The starting design was a 63-residue helical minibinder that lay with its second and third helices against an HTH MarR-type domain-containing protein from Ktedonobacterales. All structures and effects on binding described here were computed by a model, not measured.

Target sequence: MRAKRNASKAHAHPASSQEQEPLNTGIARVLPERLLTDQAYLLGRLGREARRQFTQVLSAWELHPSHYGILLLLEAIGQASQQHLARTLTIDRANMVTLLDTLEERGFIERQADPRDRRRHVVKLTASGQEELQQIRQARAKTDEAFFAGLDNEEQGTLHRLLVKLFNSLTEDHEM

Starting binder sequence: SILEYYKKKALKIGKKYKNPRKALNAMLEFIFENAEKVSPEIQDQLELFAFKYMEKLKKELAQ

This is the structural model for those sequences.
Amino acid sequence: MRAKRNASKAHAHPASSQEQEPLNTGIARVLPERLLTDQAYLLGRLGREARRQFTQVLSAWELHPSHYGILLLLEAIGQASQQHLARTLTIDRANMVTLLDTLEERGFIERQADPRDRRRHVVKLTASGQEELQQIRQARAKTDEAFFAGLDNEEQGTLHRLLVKLFNSLTEDHEM
Amino acid sequence: SILEYYKKKALKIGKKYKNPRKALNAMLEFIFENAEKVSPEIQDQLELFAFKYMEKLKKELAQ
């Protein structure tokens, strides 16, 4: 099936003679049609699209990529306070509370009293949470596979190498 | 603020639906359609707002 825009708005749908609107709305009117020659703009657009696709895939589980980030971090470090999670993931405290409530309600995490201070709680992954994380990883891998499918394996390898090279150049400041 | 402006519009859309999943999907579609008009940080906050609204609706239906 394909989605239609809100029924009252005639926002079309992917399935029939559908929306063919250019993704960069107003391109001919706003910018010289050469947005593909602006590498920084293009990189930003591709990043946004990759993020959109992952968010949309996760919405089928009624989870947001931030839930996934929490599960990943807990897997990596074992347990953490809510404050530590919020700081590490750069998520404000109110949003972190809501994210953790959802994960706990679904049985993916648990909050346990700190043995050294029973009024403090630590967050840990449950067995169900570990299983859910594995399924999300598989969905992420499939989303990535689809996103990059326009590139062959050699092209994907080259892109990865160039992205790493660029990332390192921006974070190293040439300390050597 | 730009965040509050888009929150209000997304909420208006979400309120058209009683089904939590349909509300979330409609709000996310709106956010994605406007993603280039906001920073990545504001987009993330708008998405989390939509999920929060869906959870609110789920809890109301469970009552």

On binder helix 3, Phe51 rested against target Ser59, Glu62, Leu63 and His64, while binder Glu47 and Leu48 also met that histidine. Binder Glu36, Asp44 and Glu47 formed salt bridges with a basic patch that included target Arg45 and Arg51, and binder Arg21 and Lys58 paired with target Glu62.

Each variant was made from the best design so far, termed the template. Below, residues belong to the binder unless assigned to the target.

## Variant 1: Phe32Ala, Glu33Asp

Phe32Ala with Glu33Asp, both in helix 2, was predicted to be damaging. Phe32 had lain against target Arg52 and Thr55, whereas alanine reached only the arginine. Position 33 had no stable target contact in either form, so removal of the large ring seemed the likelier cause, although it was not tested alone.

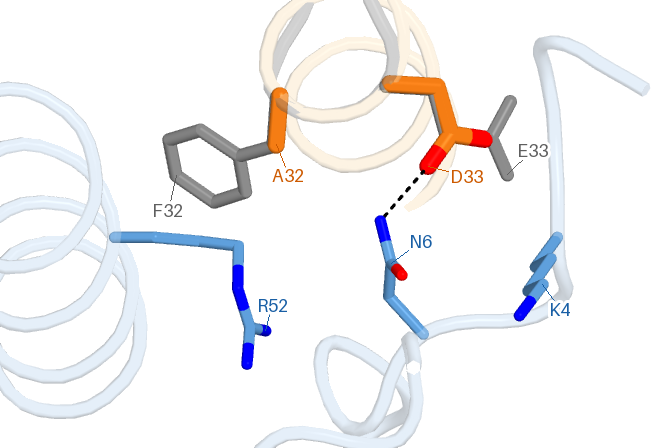
Phe32Ala and Glu33Asp with target Lys4, Asn6 and Arg52, the old binder overlaid on the new pose (old side chains gray, new ones orange, target residues blue). Each close-up shows one of several predicted models, with close polar atoms joined by dashes; only those that persist from model to model count as bonds in the text.

## Variant 2: Lys16Gly, Asp44Leu

Lys16Gly and Asp44Leu were predicted to be tolerated, with no clear gain, and the template was kept. Position 16, in helix 1, lay outside the interface. Leu44 gave up the salt bridge to target Arg51 and only grazed that residue and its surroundings, suggesting that this charge pair was dispensable.

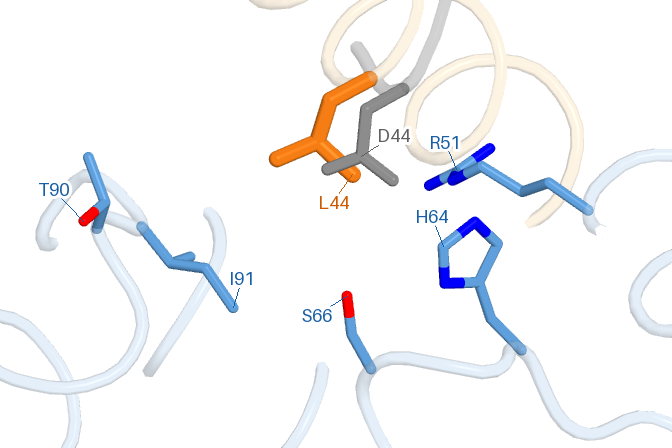
Asp44Leu among target Arg51, His64, Ser66, Thr90 and Ile91.

## Variant 3: Leu28Phe, Phe51Trp, Lys52Tyr

The combination of Leu28Phe, Phe51Trp and Lys52Tyr was predicted to be severely damaging. In the template, Leu28 had brushed target Ser59, Phe51 had fitted against the target loop from Glu62 to His64, and Lys52 had leaned on target Thr98. The variant could not be placed reliably. Three larger side chains may have overcrowded the binding face.

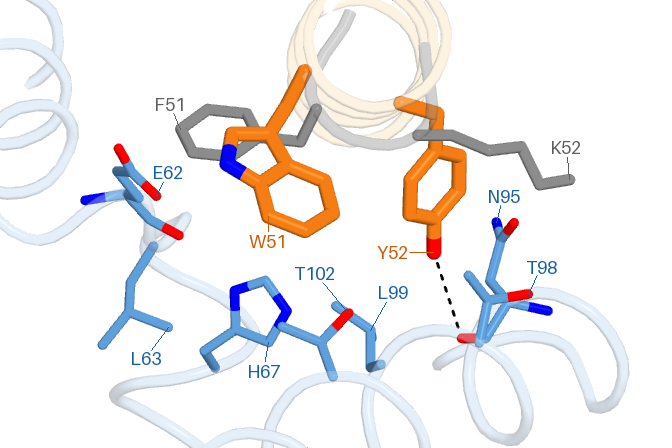
Phe51Trp and Lys52Tyr with target residues including Glu62, Leu63 and Thr98.

## Variant 4: Glu36Asp, Asp44Asn, Glu47Gln

Together, Glu36Asp, Asp44Asn and Glu47Gln were predicted to be tolerated but essentially neutral, and were not adopted. Shortening one acid and neutralizing two removed their salt bridges to target Arg45 and Arg51. Gln47 still lay against target His64 and hydrogen-bonded to it, and Leu48 gained contact with target Leu99. Hydrogen bonding and shape therefore appeared to matter more than negative charge at position 47.

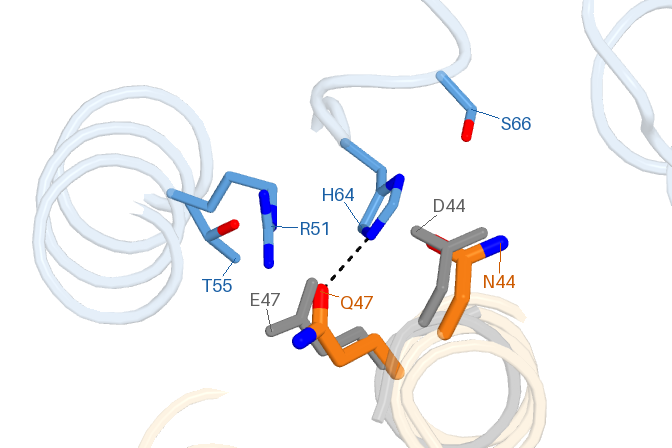
Glu47Gln and Asp44Asn beside target Arg51, Thr55, His64 and Ser66.

## Variant 5: Glu47Lys, Leu48Phe, Lys52Glu

A strongly damaging effect was predicted for Glu47Lys, Leu48Phe and Lys52Glu. The original residues had engaged target Arg51, His64, Asn95 and Thr98, and no dependable binding arrangement emerged without them. Lysine at position 47 would bring a positive charge toward the target arginine, but the added bulk at 48 or the charge reversal at 52 could also have contributed.

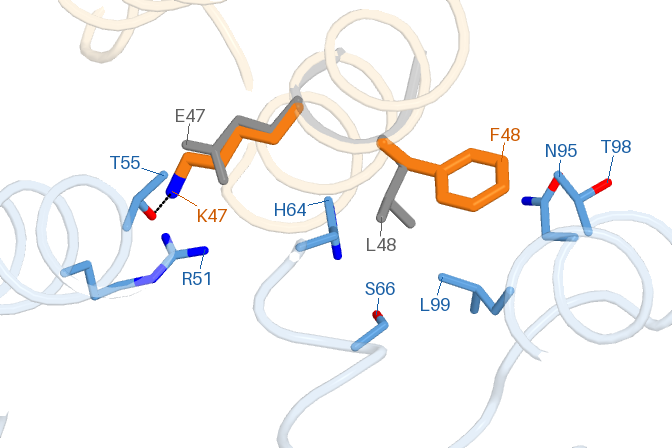
Leu48Phe and Glu47Lys with target residues including Arg51, His64 and Asn95.

## Variant 6: Leu48Asp, Lys52Leu, Met54Gln

Leu48Asp, Lys52Leu and Met54Gln, all in helix 3, were predicted to be highly damaging. Leu48 had contacted target His64 and Asn95, Lys52 target Thr98, and Met54 target Glu62. The new complex was too uncertain to assign contacts. One plausible cost was the aspartate, since a charged group is expensive to strip of water at a site previously filled by leucine.

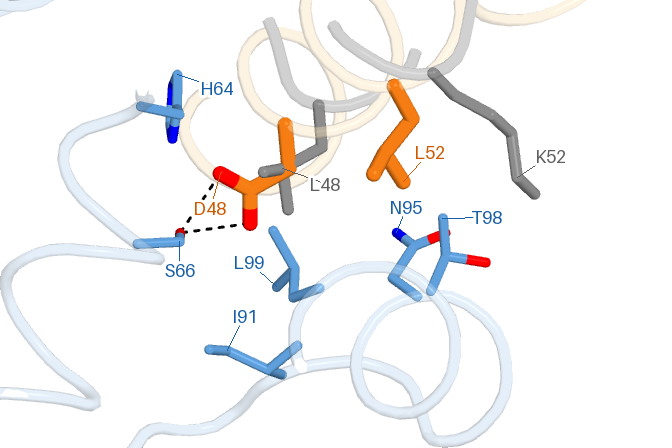
Leu48Asp and Lys52Leu near target His64, Asn95, Thr98 and Leu99.

## Variant 7: Lys16Glu, Leu24Ile, Phe32Arg

Introducing Lys16Glu, Leu24Ile and Phe32Arg was predicted to be damaging. Position 16 stayed clear of the target, and position 24 lost a glancing contact with target Ser59. Arg32 no longer reached target Thr55 but remained against target Arg52, where like charges may have been unfavorable. Elsewhere, Leu48 gained packing with target Leu99, and Lys58 lost its packing with target Glu62.

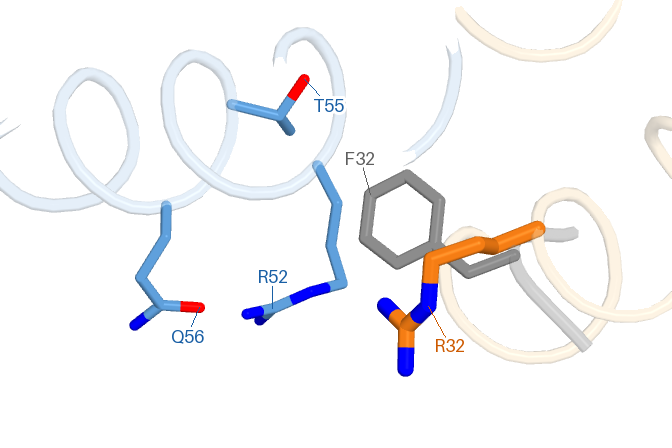
Phe32Arg beside target Arg52, Thr55 and Gln56.

## Variant 8: Asn25Gln, Gln43Glu

Asn25Gln with Gln43Glu was predicted to be advantageous, and this variant became the template. Gln43 had rested on target Arg51, whereas Glu43 formed salt bridges with target Arg48 and Arg52. The binder shifted, and target Arg48 gained backbone hydrogen bonds with binder Ala35 and Val38, as well as packing with binder Pro40. Gln25 only skimmed target Gln56 and Ser59. The contacts suggested that an acid between two arginines was the main benefit, though the mutations were not separated.

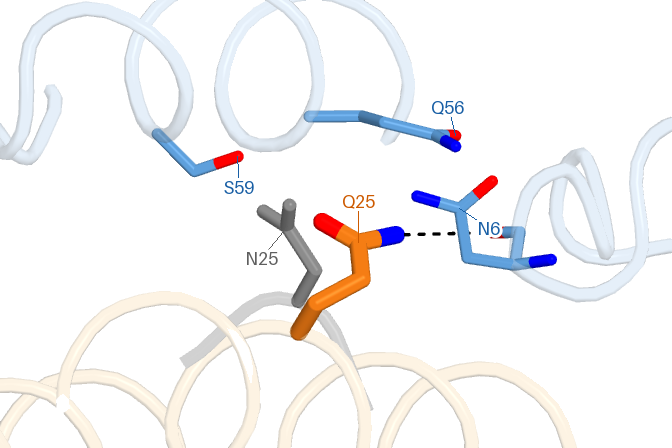
Asn25Gln with target Asn6, Gln56 and Ser59.

## Variant 9: Glu47Tyr, Met54Asn

On the new template, Glu47Tyr and Met54Asn were predicted to be severely damaging. Glu47 had been hydrogen-bonded to target Thr55 and His64, and Met54 had lain along target Glu62. No trustworthy pose remained. A rigid tyrosine ring may have fitted poorly into the polar site, while the shorter asparagine may have failed to replace the methionine's packing.

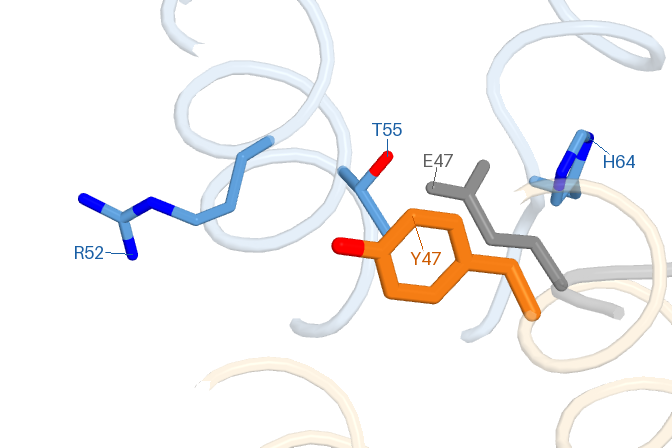
Glu47Tyr with target Arg52, Thr55 and His64.

## Variant 10: Leu48Ile, Glu55Tyr

An advantageous effect was predicted for Leu48Ile and Glu55Tyr, and both were carried forward. Glu55 had sat close to two acids, target Glu62 and Glu105. Tyrosine removed that likely repulsion, lay against target Glu62 and Thr102, and hydrogen-bonded to target Arg106 and the backbone of target Glu62. Ile48 kept the contacts with target His64 and Asn95 and added a hydrophobic one with target Leu99. The pose shifted, bringing Glu36 against target Arg45 and breaking a hydrogen bond from Gln45 to target Asn95. Either mutation could have contributed.

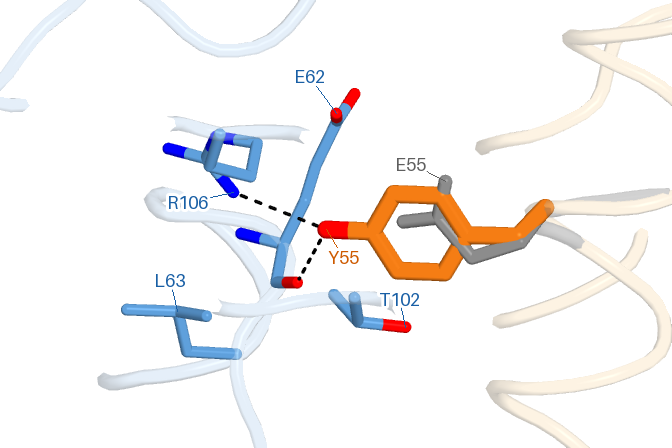
Glu55Tyr with target Glu62, Leu63, Thr102 and Arg106, the old binder overlaid on the new pose.

## Variant 11: Glu33Asp, Glu47Lys

Glu33Asp paired with Glu47Lys was predicted to be strongly damaging, and the binder's position became uncertain. Glu33 had made only marginal contact with target Arg29, while Glu47 had hydrogen-bonded to target Thr55 and His64. The lysine was thus the more probable cause, as its side chain cannot accept hydrogen bonds and would add positive charge beside a basic surface.

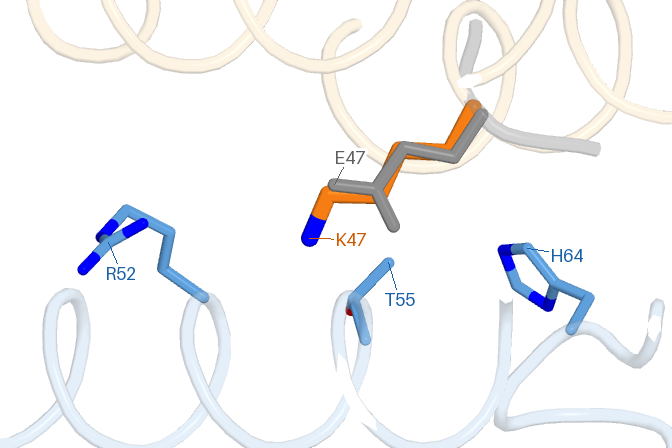
Glu47Lys with target Arg52, Thr55 and His64.

## Variant 12: Gln25His, Gln43 site changed by Glu43Ile

Gln25His and Glu43Ile were predicted to be damaging. His25 kept a hydrogen bond to target Ser59 but lost the one that Gln25 had by then formed with target Gln56. Ile43 could not maintain the salt bridges to target Arg48 and Arg52, and the backbone hydrogen bonds of binder Ala35 and Val38 also disappeared. A new salt bridge from Glu36 to target Arg48 apparently did not compensate.

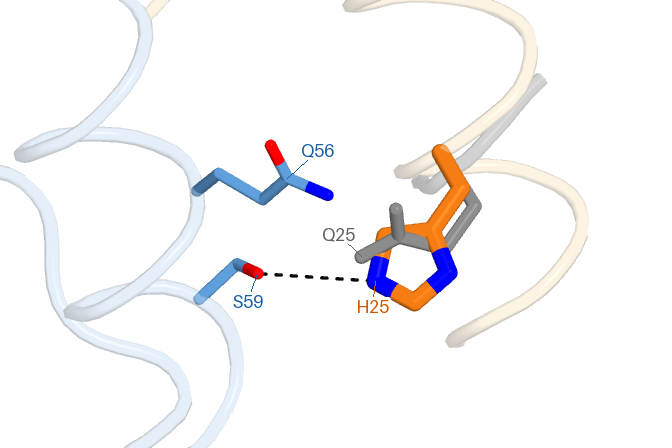
Gln25His beside target Gln56 and Ser59.

## Variant 13: Ala35Val, Glu47Lys, Lys52Asp

The prediction for Ala35Val, Glu47Lys and Lys52Asp was that they would be highly damaging. The replaced residues had contacted target Arg48, Thr55, His64 and Thr98, and the variant gave no interpretable complex. Glu47Lys had now accompanied this result with three different sets of partners, which strengthened the case against it without isolating it.

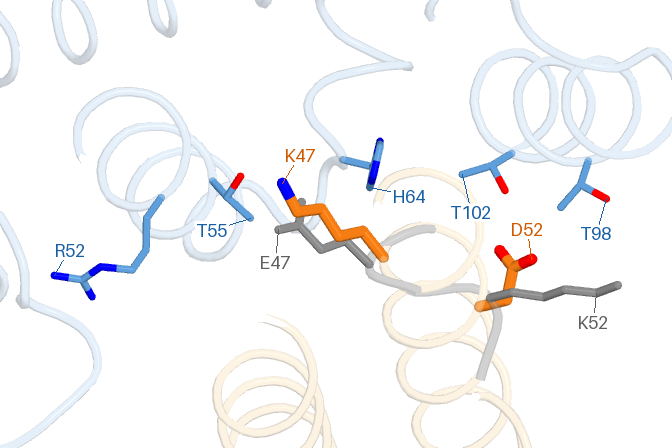
Glu47Lys and Lys52Asp with target Arg52, Thr55, His64, Thr98 and Thr102.

## Variant 14: Pro40Asp, Met54Phe, Ala62Ser

In combination, Pro40Asp, Met54Phe and Ala62Ser were predicted to be damaging. Pro40 had supported target Arg48, which Asp40 scarcely reached despite its complementary charge. Phe54 retained contact with target Glu62, and binder position 62 remained off the interface. Hydrogen bonds were lost from Val38 to target Arg48 and from Gln25 to target Gln56 and Ser59. The rigid proline may have helped to shape the start of helix 3 around the arginine.

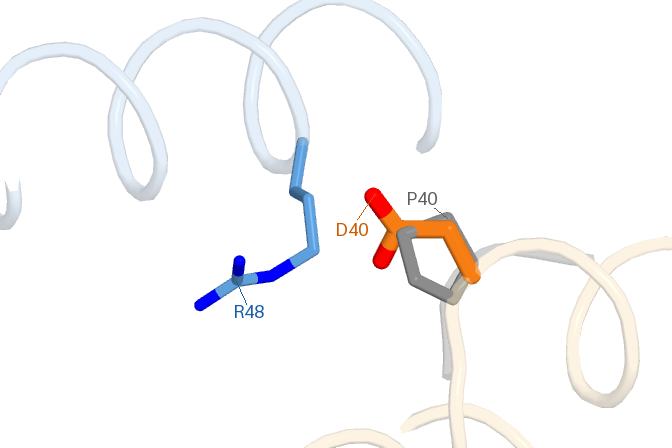
Pro40Asp beside target Arg48.

## Variant 15: Val38Ile, Pro40Glu, Ile48Leu

A damaging effect was predicted for Val38Ile, Pro40Glu and the reversion Ile48Leu. In the loop before helix 3, Ile38 preserved the backbone hydrogen bond to target Arg48, and Glu40 still lay against that arginine. Leu48, however, lost contact with target Leu99. This was consistent with a better fit for isoleucine, although replacing the proline may also have carried a cost.

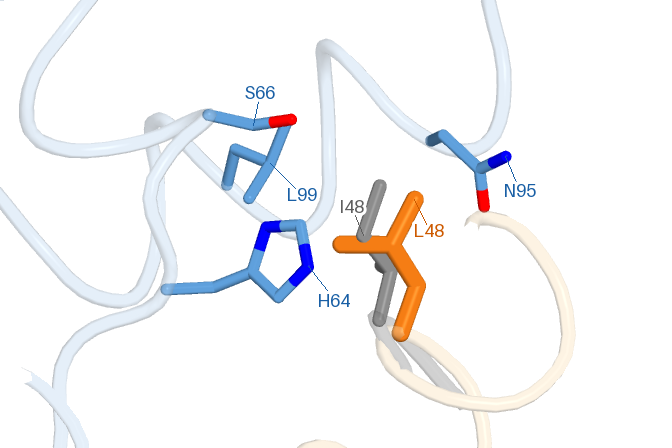
Ile48Leu among target His64, Ser66, Asn95 and Leu99.

## Variant 16: Phe32Leu, Phe51Trp

Phe32Leu and Phe51Trp were predicted to be severely damaging. Trp51 kept the phenylalanine's contacts, added target Thr55 and hydrogen-bonded to the backbone of target Glu62 and Leu63, while Glu43 gained a salt bridge to target Arg51. Against this, Leu32 did not reach target Thr55, Glu47 lost its hydrogen bond to that threonine, and Gln25 lost its bond to target Ser59. The larger indole may have disturbed its neighbors, but the contacts did not explain the size of the effect.

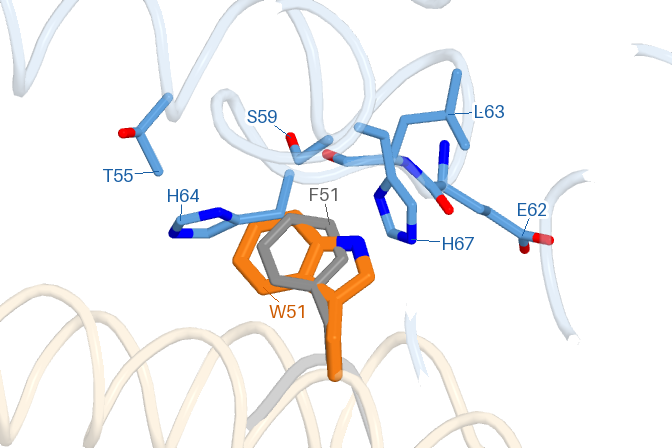
Phe51Trp with target Thr55, Ser59, Glu62, Leu63, His64 and His67.

## Variant 17: Glu4Asp, Leu11Asp, Phe32His

Glu4Asp, Leu11Asp and Phe32His were predicted to be advantageous and entered the template. Neither helix 1 position engaged the target before or after mutation. His32 stayed against target Arg52 but not target Thr55, and hydrogen bonds were lost from Gln25 to target Gln56 and from Tyr55 to target Arg106. These contacts did not account for the gain, though they indicated that position 32 need not reach the threonine.

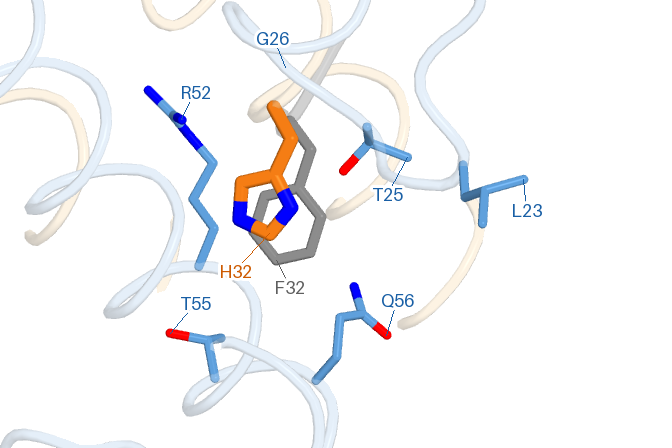
Phe32His with target residues including Arg52, Thr55 and Gln56.

## Final design and target preferences

Variant 17 was the best design overall, with a confidently modelled interface and predicted binding far better than that of the start. It carried Glu4Asp, Leu11Asp, Asn25Gln, Phe32His, Gln43Glu, Leu48Ile and Glu55Tyr.

Final binder sequence: SILDYYKKKADKIGKKYKNPRKALQAMLEFIHENAEKVSPEIEDQLEIFAFKYMYKLKKELAQ

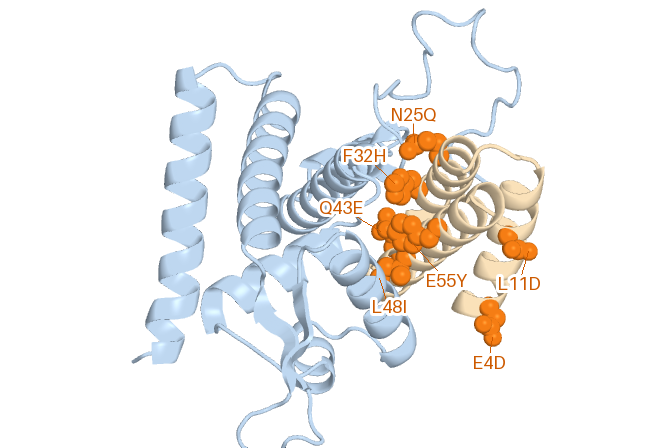
The final complex, with the target pale blue, the binder pale orange and side chains that differ from the start as orange spheres.

Because every variant combined mutations, preferences at single positions remained inferences. The predictions favored a helix 3 core around target Thr55 and the target loop from Glu62 to His64. This comprised glutamate, or possibly glutamine, at binder position 47 for hydrogen bonding, isoleucine at 48 to reach target Leu99, phenylalanine at 51, and tyrosine rather than an acid at 55. At the basic end of the site, they favored Glu43 between target Arg48 and Arg52, with binder Pro40 and the backbone of binder Ala35 and Val38 enclosing the first arginine. Supporting contacts came from a flat ring, histidine or phenylalanine, at position 32 against target Arg52, from Gln25 at target Ser59, and from Arg21, Met54 and Lys58 around target Glu62.

The predictions disfavored variants with lysine or tyrosine at 47, aspartate or phenylalanine at 48, tryptophan at 51, isoleucine at 43, an acid in place of Pro40, or replacements of Lys52 or Met54. Matching charge and size to the local surface appeared to count for more than simply adding contacts.